Student: What surface does this antibody Fv cover on its target, a DUF6471 domain-containing protein from Pseudomonadota?

The target sequence is: MTGIEWSERAKALLKAELKRRNVGYRELAEKLTAMGIPETERNIANKISRGGFTAAFLLQCLSAIDCHTLRLSDG

The starting design is: VH: QVQLVQSGAEVKKPGSSVKVSCKASGYTFDDYYMHWVRQAPGQGLEWMGIIFIYTGLTYYNQRFKGRVTITADESTSTAYMELSSLRSEDTAVYYCARGDVGELSADYWGQGTLVTVSS VL: DIVMTQTPLSLSVTPGQPASISCRSSQSLLNEAGDTRLHWYLQKPGQSPQLLIYKVSNRFSGVPDRFSGSGSGTDFTLKISRVEAEDVGVYYCMQLTGMPPTFGQGTKLEIK

Here is the predicted structure of the unmutated complex.
């Protein structure tokens, strides 16, 4: 599996958790900034679109939306 | 013509609270943030906190440790900052400033509200 | 907190001459998205602060082109190519890459 394929999987997982909770990128940016992590809707959209975001960014986003578990597969 | 109009000057005793208002006009209120910044006489600028109008979330400078409460009323396009347990060191001009959501900069500022704390 | 240090703290300039104000941060202001949230403000005597430059080098609406900003990482500069009498006041840099946002101590610009 290539690095690009892993990046697309990471993007898909984060977007799925945001969608399940009906959290848009503007709301995510505000939640992150209120946690002390300054973000903007545009920066989040760019990071997620590229899919090469850090594990720290992923954890910050999951924490911001109260996501405490992440399944790495459909099962 | 963005305008931020603040409430008038106040004289307060130590231990009391003050609530400064900031009425916004000329833009869509919940499309922006609101910063609060203060300036002691002859001193520089000190950031106090921010409210994200759309979500109502806040972030406060820990230097004020629970003494600052920032709120907003969307129906009147007005933000508020309340500072409790006032000390003489809290004598300052208090500014509201509109936060651009794209750049996070404080672009338009209110005229300032002088709060004097004296016994 | 990110400490912002301005130099000089005071500056006296002949009208028509250039001026330069330095701002240094205690840590890099570049974020993961490639943005550097370093802003410049002018507080004219008896007035509220006004935004001059946002994100290092972008002039805010209505700001004359004699004002320019530059820098990266921890070292930033505001330049005025030709100082005018209306430029008198205190200049502040501000960072919002880290929370809480912090200001430099200010640089007072005077005409001599």
């Amino acid at each position: 599996m290539t690095g690009i394929e892993w990046s697309e999987r990471a993007k898909a997982l984060l977007k799925a958790e945001l969608k399940r909770r009906n959290v848009g990128y503007r709301e995510l940016a505000e939640k992150l900034t209120a946690m002390g992590i300054p973000e903007t809707e545009r920066n989040i959209a760019n990071k997620i679109s590229r899919g090469g975001f850090t594990a720290a960014f992923l954890l910050q986003c999951l924490s911001a939306i109260d996501c405490h578990t992440l399944r790495l597969s459909d099962g | 013509q963005v305008q931020l109009v603040q409430s008038g000057a106040e004289v307060k005793k130590p231990g009391s609270s003050v609530k400064v208002s900031c009425k916004a006009s000329g833009y869509t209120f919940d499309d922006y943030y609101m910063h609060w910044v203060r300036q002691a006489p002859g001193q520089g600028l000190e950031w106090m906190g921010i409210i994200f109008i759309y979500t109502g979330l806040t972030y406060y400078n820990q230097r004020f440790k629970g003494r600052v409460t920032i709120t907003a009323d969307e129906s009147t396009s007005t933000a508020y900052m309340e500072l409790s347990s006032l000390r003489s060191e809290d004598t300052a001009v208090y500014y509201c400033a509109r936060g651009d959501v794209g750049e996070l900069s404080a672009d338009y500022w209110g005229q300032g509200t002088l709060v004097t704390v004296s016994s | 907190d990110i400490v912002m240090t301005q130099t000089p703290l005071s500056l006296s300039v002949t009208p028509g001459q250039p001026a330069s104000i330095s701002c240094r941060s205690s840590q890099s202001l570049l974020n993961e998205a490639g943005d550097t949230r370093l802003h410049w403000y002018l507080q004219k005597p008896g007035q509220s602060p006004q935004l001059l430059i946002y994100k290092v080098s972008n002039r805010f609406s209505g700001v004359p082109d004699r004002f320019s900003g530059s820098g990266s990482g921890t070292d930033f500069t505001l330049k005025i190519s030709r100082v005018e009498a209306e430029d008198v006041g205190v200049y502040y840099c501000m960072q919002l890459t880290g929370m809480p946002p912090t200001f430099g101590q200010g640089t007072k610009l005077e005409i001599k």

Tutor: It covers helical stretches rich in charged side chains, plus the loop joining them. Every structure and outcome here is computed rather than measured, so each is plausible but unconfirmed. Binder residues carry HC for heavy chain or LC for light chain, and unlabelled residues are the target's. Numbering runs sequentially along each chain.

Student: HC Tyr59, in CDR-H2, rests against the target's Ala34 and Gly36. Is HC p.Tyr59Gly harmful or helpful?

Tutor: Harmful, the prediction suggests. No reliable bound arrangement emerges, but glycine presumably leaves bare the small residues that the ring covers.

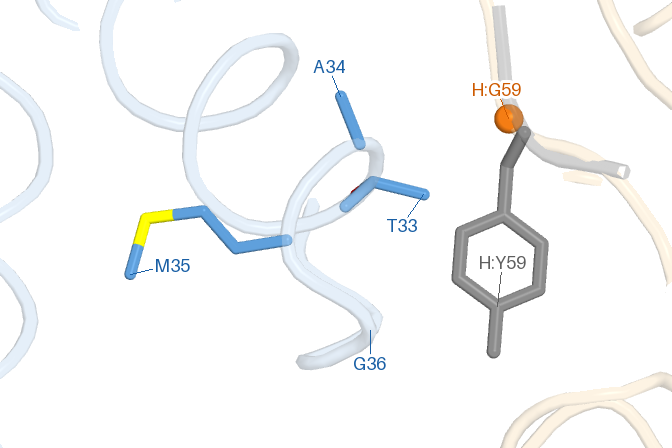
HC p.Tyr59Gly is shown with target Thr33, Ala34, Met35 and Gly36, with the old side chain gray, the new one orange and target residues blue. In every panel, a dashed line is a polar contact in that particular model; the text goes by what most predictions agree on, which may be fewer bonds.

Student: HC Tyr33, in CDR-H1, lies against Glu30. Tell me whether HC p.Tyr33Glu affects binding.

Tutor: It seems to: predicted binding weakens. The new contacts are uncertain, though losing the ring and bringing two acids together could both cost something.

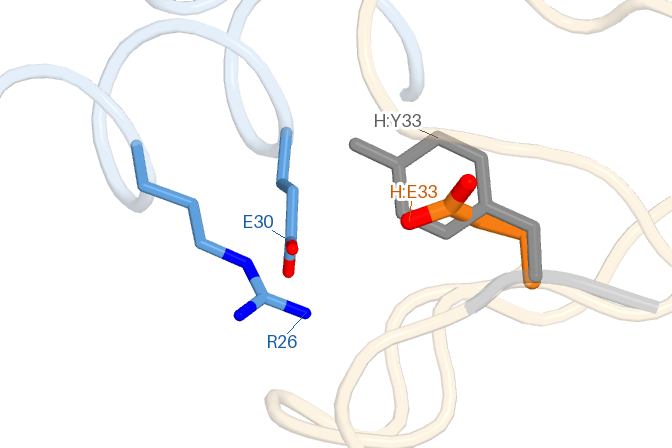
HC p.Tyr33Glu is overlaid on the earlier pose, beside target Arg26 and Glu30.

Student: HC Thr55, in CDR-H2, touches Glu27 and Glu30, hydrogen bonding to the latter through backbone and side chain. Could you tell me whether HC p.Thr55Gly improves affinity?

Tutor: No, predicted affinity drops. The geometry is unresolved, but glycine has no hydroxyl to offer Glu30 and may loosen the loop.

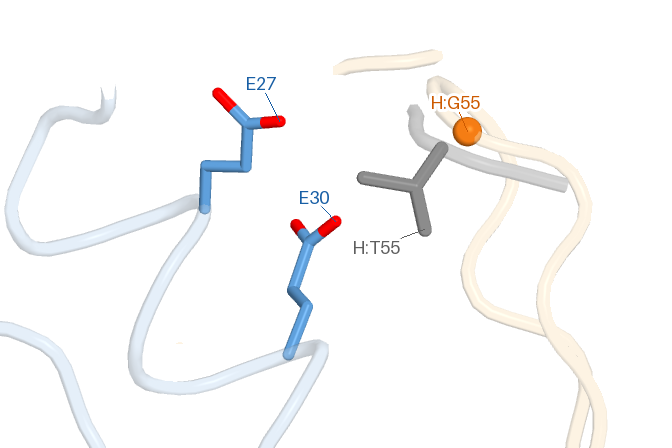
HC p.Thr55Gly appears with target Glu27 and Glu30.

Student: Next door, HC Tyr54 leans on Arg26. Before I put HC p.Tyr54Trp on the order sheet, does it hurt binding?

Tutor: Yes, binding is expected to suffer. Aromatic rings often suit arginine, but the larger indole may fit poorly here. Without a trustworthy pose, that remains a guess.

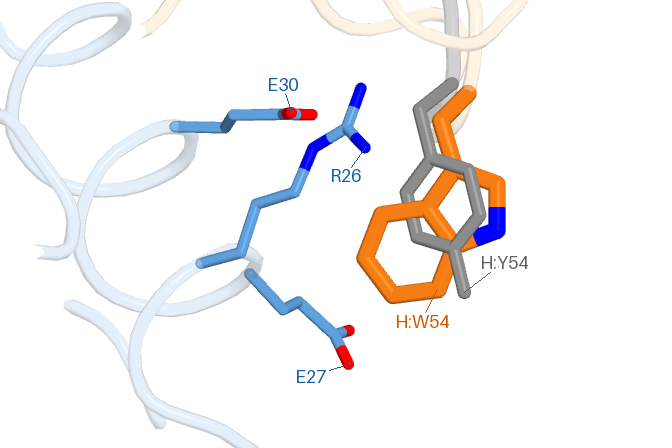
HC p.Tyr54Trp appears with target Arg26, Glu27 and Glu30.

Student: HC Gly102, in CDR-H3, grazes Thr40 and Arg42, while HC Tyr59 covers Ala34 and Gly36. Is it correct that HC p.Tyr59Gly + HC p.Gly102Phe outperforms the working design?

Tutor: No, it is predicted to underperform, and its placement is unclear. Removing the tyrosine is already costly alone, so this round says little about the phenylalanine.

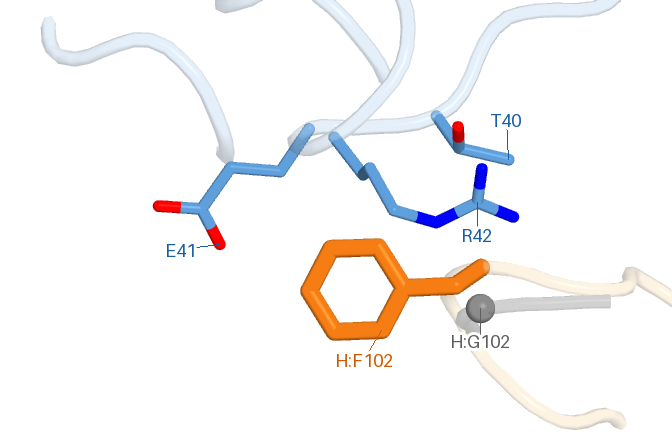
HC p.Gly102Phe is overlaid on the earlier pose, beside target Thr40, Glu41 and Arg42.

Student: Back at HC Tyr33, against Glu30, is HC p.Tyr33Arg harmful or helpful?

Tutor: Harmful, by prediction, with no dependable structure. An opposite charge looks attractive beside Glu30, yet both charges fare badly, suggesting that the ring matters more.

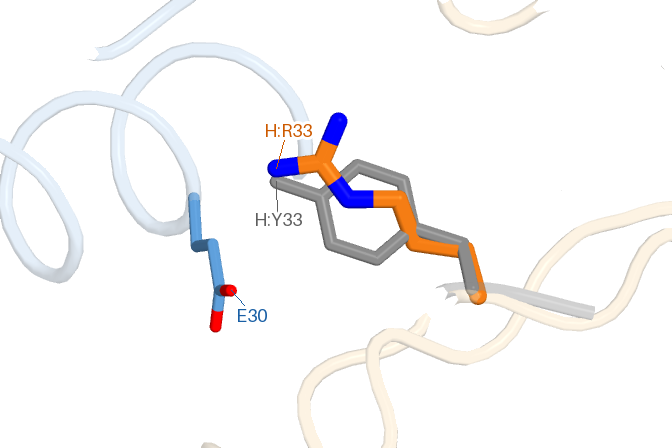
HC p.Tyr33Arg is drawn beside target Glu30.

Student: LC Ala33, in CDR-L1, touches Asn43. Tell me whether LC p.Ala33Trp affects binding.

Tutor: It doesn't appear to in the model. Tryptophan keeps Asn43 and reaches Lys47, but extra bulk against these polar residues seems to earn little. The working design stays unchanged.

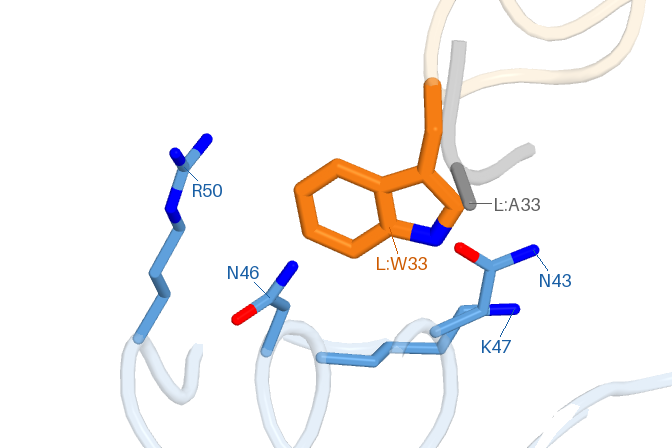
LC p.Ala33Trp is drawn with target Asn43, Asn46, Lys47 and Arg50.

Student: Could you tell me whether HC p.Tyr33Phe, at the tyrosine touching Glu30, improves affinity?

Tutor: No, computed affinity is steady. Phenylalanine makes no lasting target contact, HC Tyr54 picks up Glu30, and HC Phe52 loses Ala34. The hydroxyl looks dispensable, and the ring may serve mainly to support neighbouring loops.

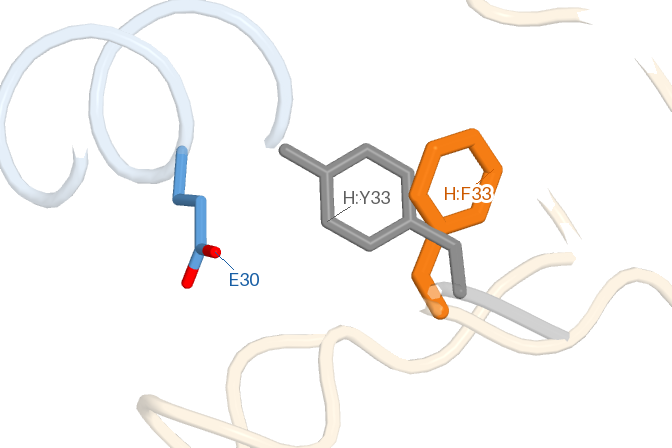
HC p.Tyr33Phe is drawn beside target Glu30.

Student: HC Asp30, in CDR-H1, hydrogen bonds through its backbone to Arg26, and HC Tyr33 meets Glu30. Before I order HC p.Asp30Phe + HC p.Tyr33Asp, does it hurt binding?

Tutor: Yes, modelled binding suffers, and the pose is uncertain. Trading the ring for an acid echoes the glutamate result, but either edit could contribute.

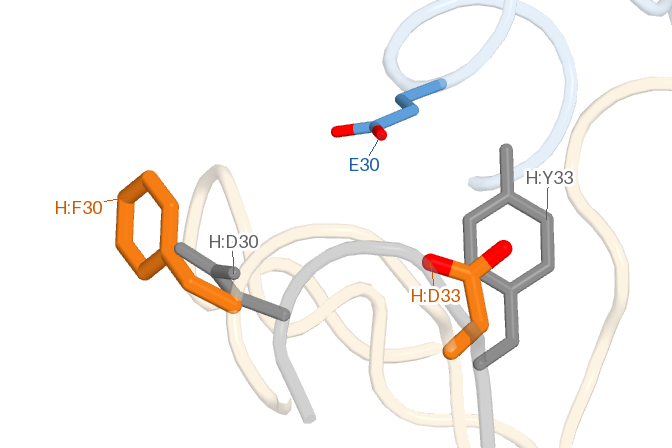
HC p.Asp30Phe + HC p.Tyr33Asp is shown with target Glu30.

Student: LC Arg37, in CDR-L1, hydrogen bonds to the backbone of Pro38. Is it correct that LC p.Arg37Gln outperforms the working design?

Tutor: No, predicted performance is on par. Glutamine holds no consistent contact, so that hydrogen bond probably contributes little.

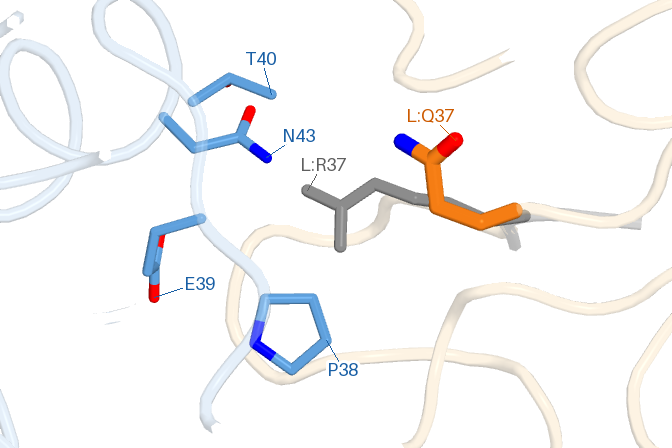
LC p.Arg37Gln appears with target Pro38, Glu39, Thr40 and Asn43.

Student: HC Phe52, in CDR-H2, sits on Glu30, Thr33 and Ala34, sharing Glu30 with HC Tyr33. Is HC p.Tyr33Arg + HC p.Phe52Thr harmful or helpful?

Tutor: Apparently harmful in the model, which cannot place it securely. The arginine is unfavourable alone, so threonine's effect stays unknown.

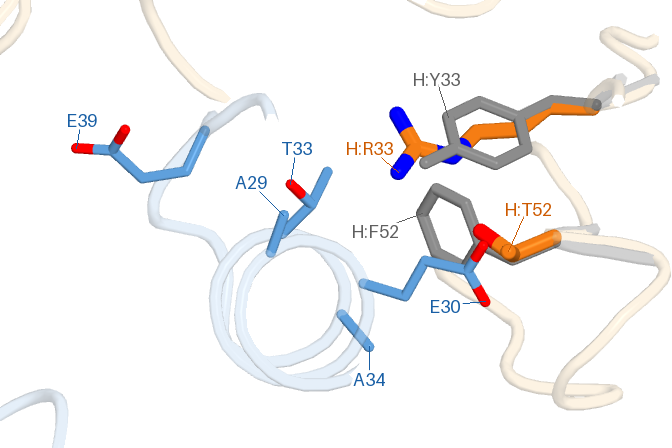
HC p.Tyr33Arg + HC p.Phe52Thr is overlaid on the earlier pose, near target Glu30, Thr33 and Ala34.

Student: HC Leu104, in CDR-H3, contacts Thr40, and LC Arg37 bonds to Pro38's backbone. Tell me whether HC p.Leu104Tyr + LC p.Arg37His affects binding.

Tutor: It isn't predicted to. Tyrosine lies against Thr33, Glu39 and Thr40, hydrogen bonding to Thr33 and Glu39's backbone, while histidine finds no stable partner. The new bonds may merely replace bonds to water, or the edits may offset each other.

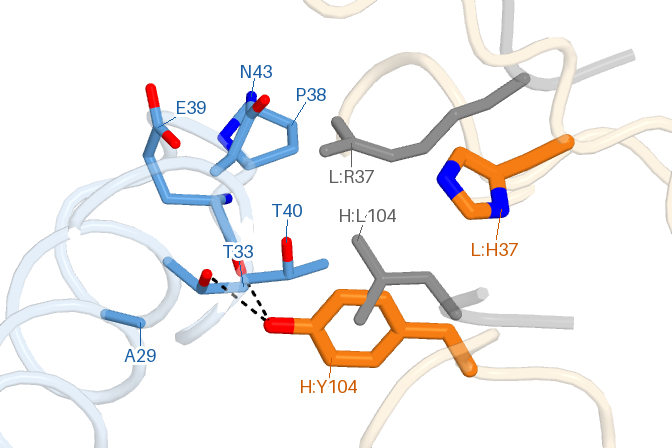
HC p.Leu104Tyr + LC p.Arg37His appears with target Thr33, Pro38, Glu39 and Thr40.

Student: Returning to HC Phe52, on Glu30, Thr33 and Ala34, could you tell me whether HC p.Phe52Leu improves affinity?

Tutor: Yes, predicted affinity improves greatly, and this becomes the working design. Leucine touches the same residues, while HC Tyr54 gains Glu30 and HC Tyr59 gains Met35. A smaller hydrophobic side chain probably lets CDR-H2 settle more snugly against the helix.

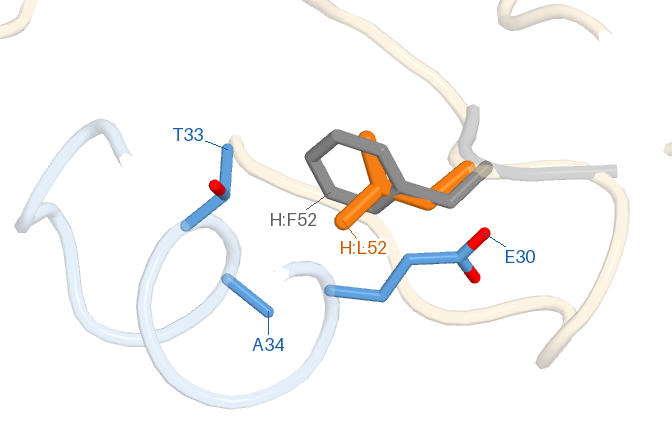
HC p.Phe52Leu appears with target Glu30, Thr33 and Ala34.

Student: HC Gly102 now only brushes Thr40. Before I put HC p.Gly102Glu on the order sheet, does it hurt binding?

Tutor: No, it is actually predicted to help, and joins the working design. Glutamate hydrogen bonds to Thr40 and the backbone of Arg42, and rests against Arg42. Carboxylates suit the exposed backbone amides where a helix begins, which may outweigh repulsion from nearby Glu41.

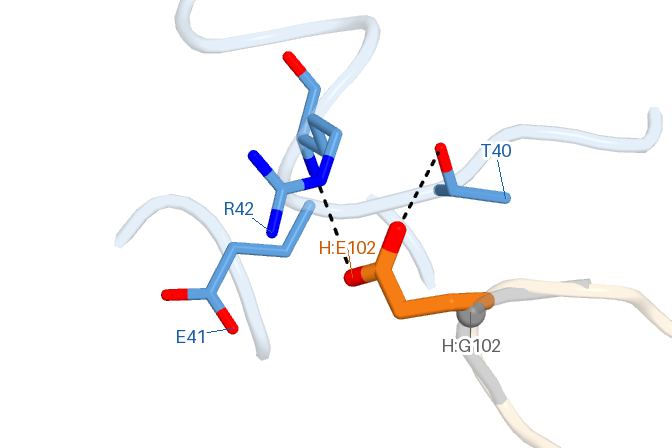
HC p.Gly102Glu is drawn with target Thr40, Glu41 and Arg42.

Student: Its neighbour HC Val101 scarcely reaches Thr40. Is it correct that HC p.Val101Arg outperforms the working design?

Tutor: No, computed performance is on par, so valine stays. Arginine forms a salt bridge with Glu41 but presses against the similarly charged Arg26, and LC Arg37 loses its bond to Pro38. Gains and costs plausibly cancel.

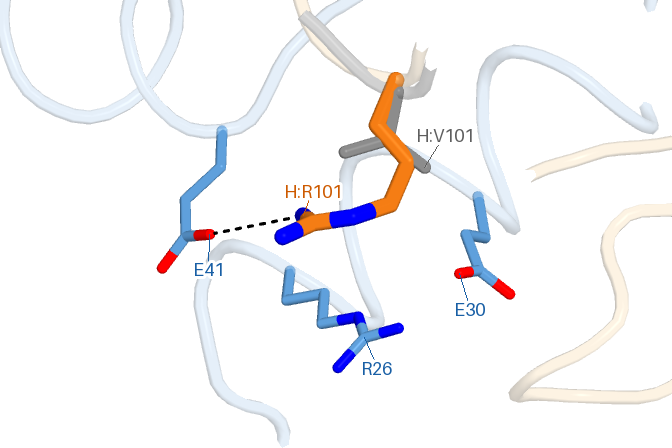
HC p.Val101Arg is drawn with target Arg26, Glu30 and Glu41.

Student: LC Arg37 bonds to the backbone of Pro38, a residue that LC Thr97 in CDR-L3 just skims. Is LC p.Arg37Leu + LC p.Thr97Tyr harmful or helpful?

Tutor: Neither, the prediction suggests, and the pair is left behind. Leucine has no persistent contact, and tyrosine still only skims Pro38. Again, the arginine's bond seems expendable.

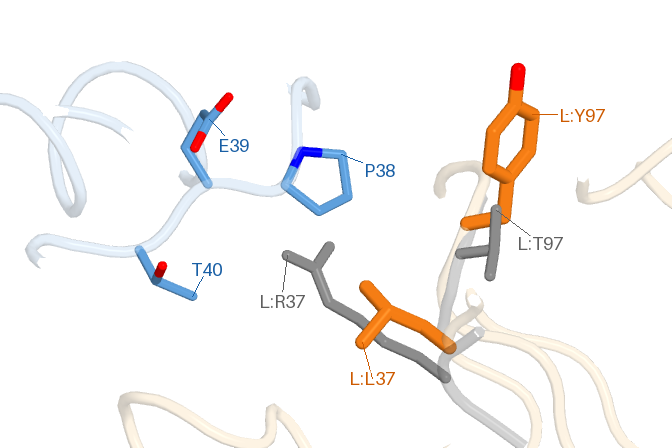
LC p.Arg37Leu + LC p.Thr97Tyr appears with target Pro38, Glu39 and Thr40.

Student: HC Val101 grazes Thr40, and LC Ala33 touches Asn43. Tell me whether HC p.Val101Arg + LC p.Ala33Asp affects binding.

Tutor: It seems to: predicted binding improves, and both edits are kept. Arginine again pairs with Glu41 and lies against Arg26. Aspartate keeps Asn43 and adds a salt bridge to Lys47, despite nearby Glu39. Since the arginine alone is neutral, aspartate likely makes the difference, though it may need its partner. Tryptophan reaches Lys47 without benefit, which points to charge as the useful feature.

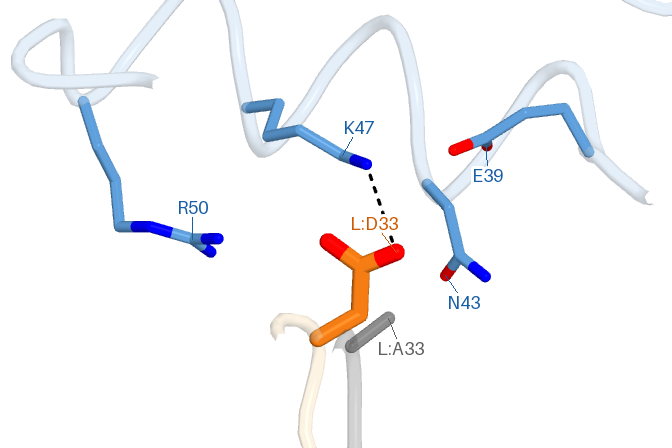
LC p.Ala33Asp is drawn with target Glu39, Asn43, Lys47 and Arg50.

Student: Which design ranks best overall?

Tutor: The one carrying HC p.Phe52Leu + HC p.Val101Arg + HC p.Gly102Glu + LC p.Ala33Asp. It is predicted to bind far better than the start, with a confidently modelled interface in which HC Glu102 also forms a salt bridge to Arg42.

Its sequence is: VH: QVQLVQSGAEVKKPGSSVKVSCKASGYTFDDYYMHWVRQAPGQGLEWMGIILIYTGLTYYNQRFKGRVTITADESTSTAYMELSSLRSEDTAVYYCARGDREELSADYWGQGTLVTVSS VL: DIVMTQTPLSLSVTPGQPASISCRSSQSLLNEDGDTRLHWYLQKPGQSPQLLIYKVSNRFSGVPDRFSGSGSGTDFTLKISRVEAEDVGVYYCMQLTGMPPTFGQGTKLEIK

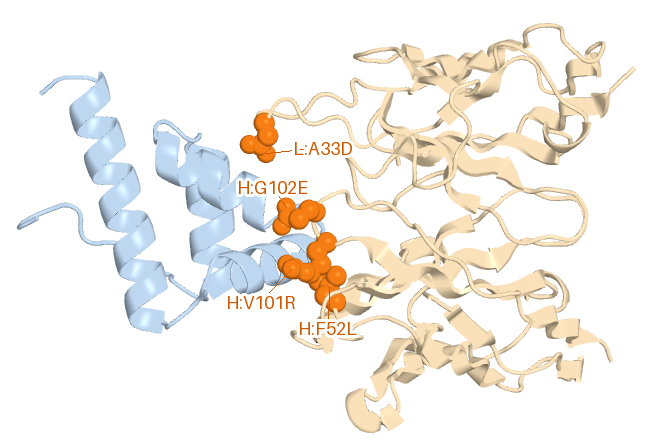
The whole final complex shows the target in pale blue and the binder in pale orange, with side chains that differ from the start as orange spheres.

Student: What does this target want from a binder?

Tutor: The predictions favor a close fit along the target from Arg26 to Gly36. That means a compact, hydrophobic leucine at HC 52, an aromatic ring at HC 33, tyrosines at HC 54 and HC 59, and HC Thr55 hydrogen bonding to Glu30. They also favor acids at HC 102, facing Thr40 and Arg42, and at LC 33, facing Lys47, the latter seen only alongside HC Arg101.

Other modelled contacts go untested, including the salt bridges from HC Asp31 to Arg26 and LC Glu32 to Lys47, and the hydrophobic cover that LC Leu96 and LC Met99 give Pro38. LC 37 tolerates several replacements.

The predictions argue against charge at HC 33, glycine at HC 55 or HC 59, and tryptophan at HC 54. Extra bulk at LC 33, LC 97 or HC 104 brings no evident gain in the variants tried, so fit and well-placed charge look like better guides than added contact alone.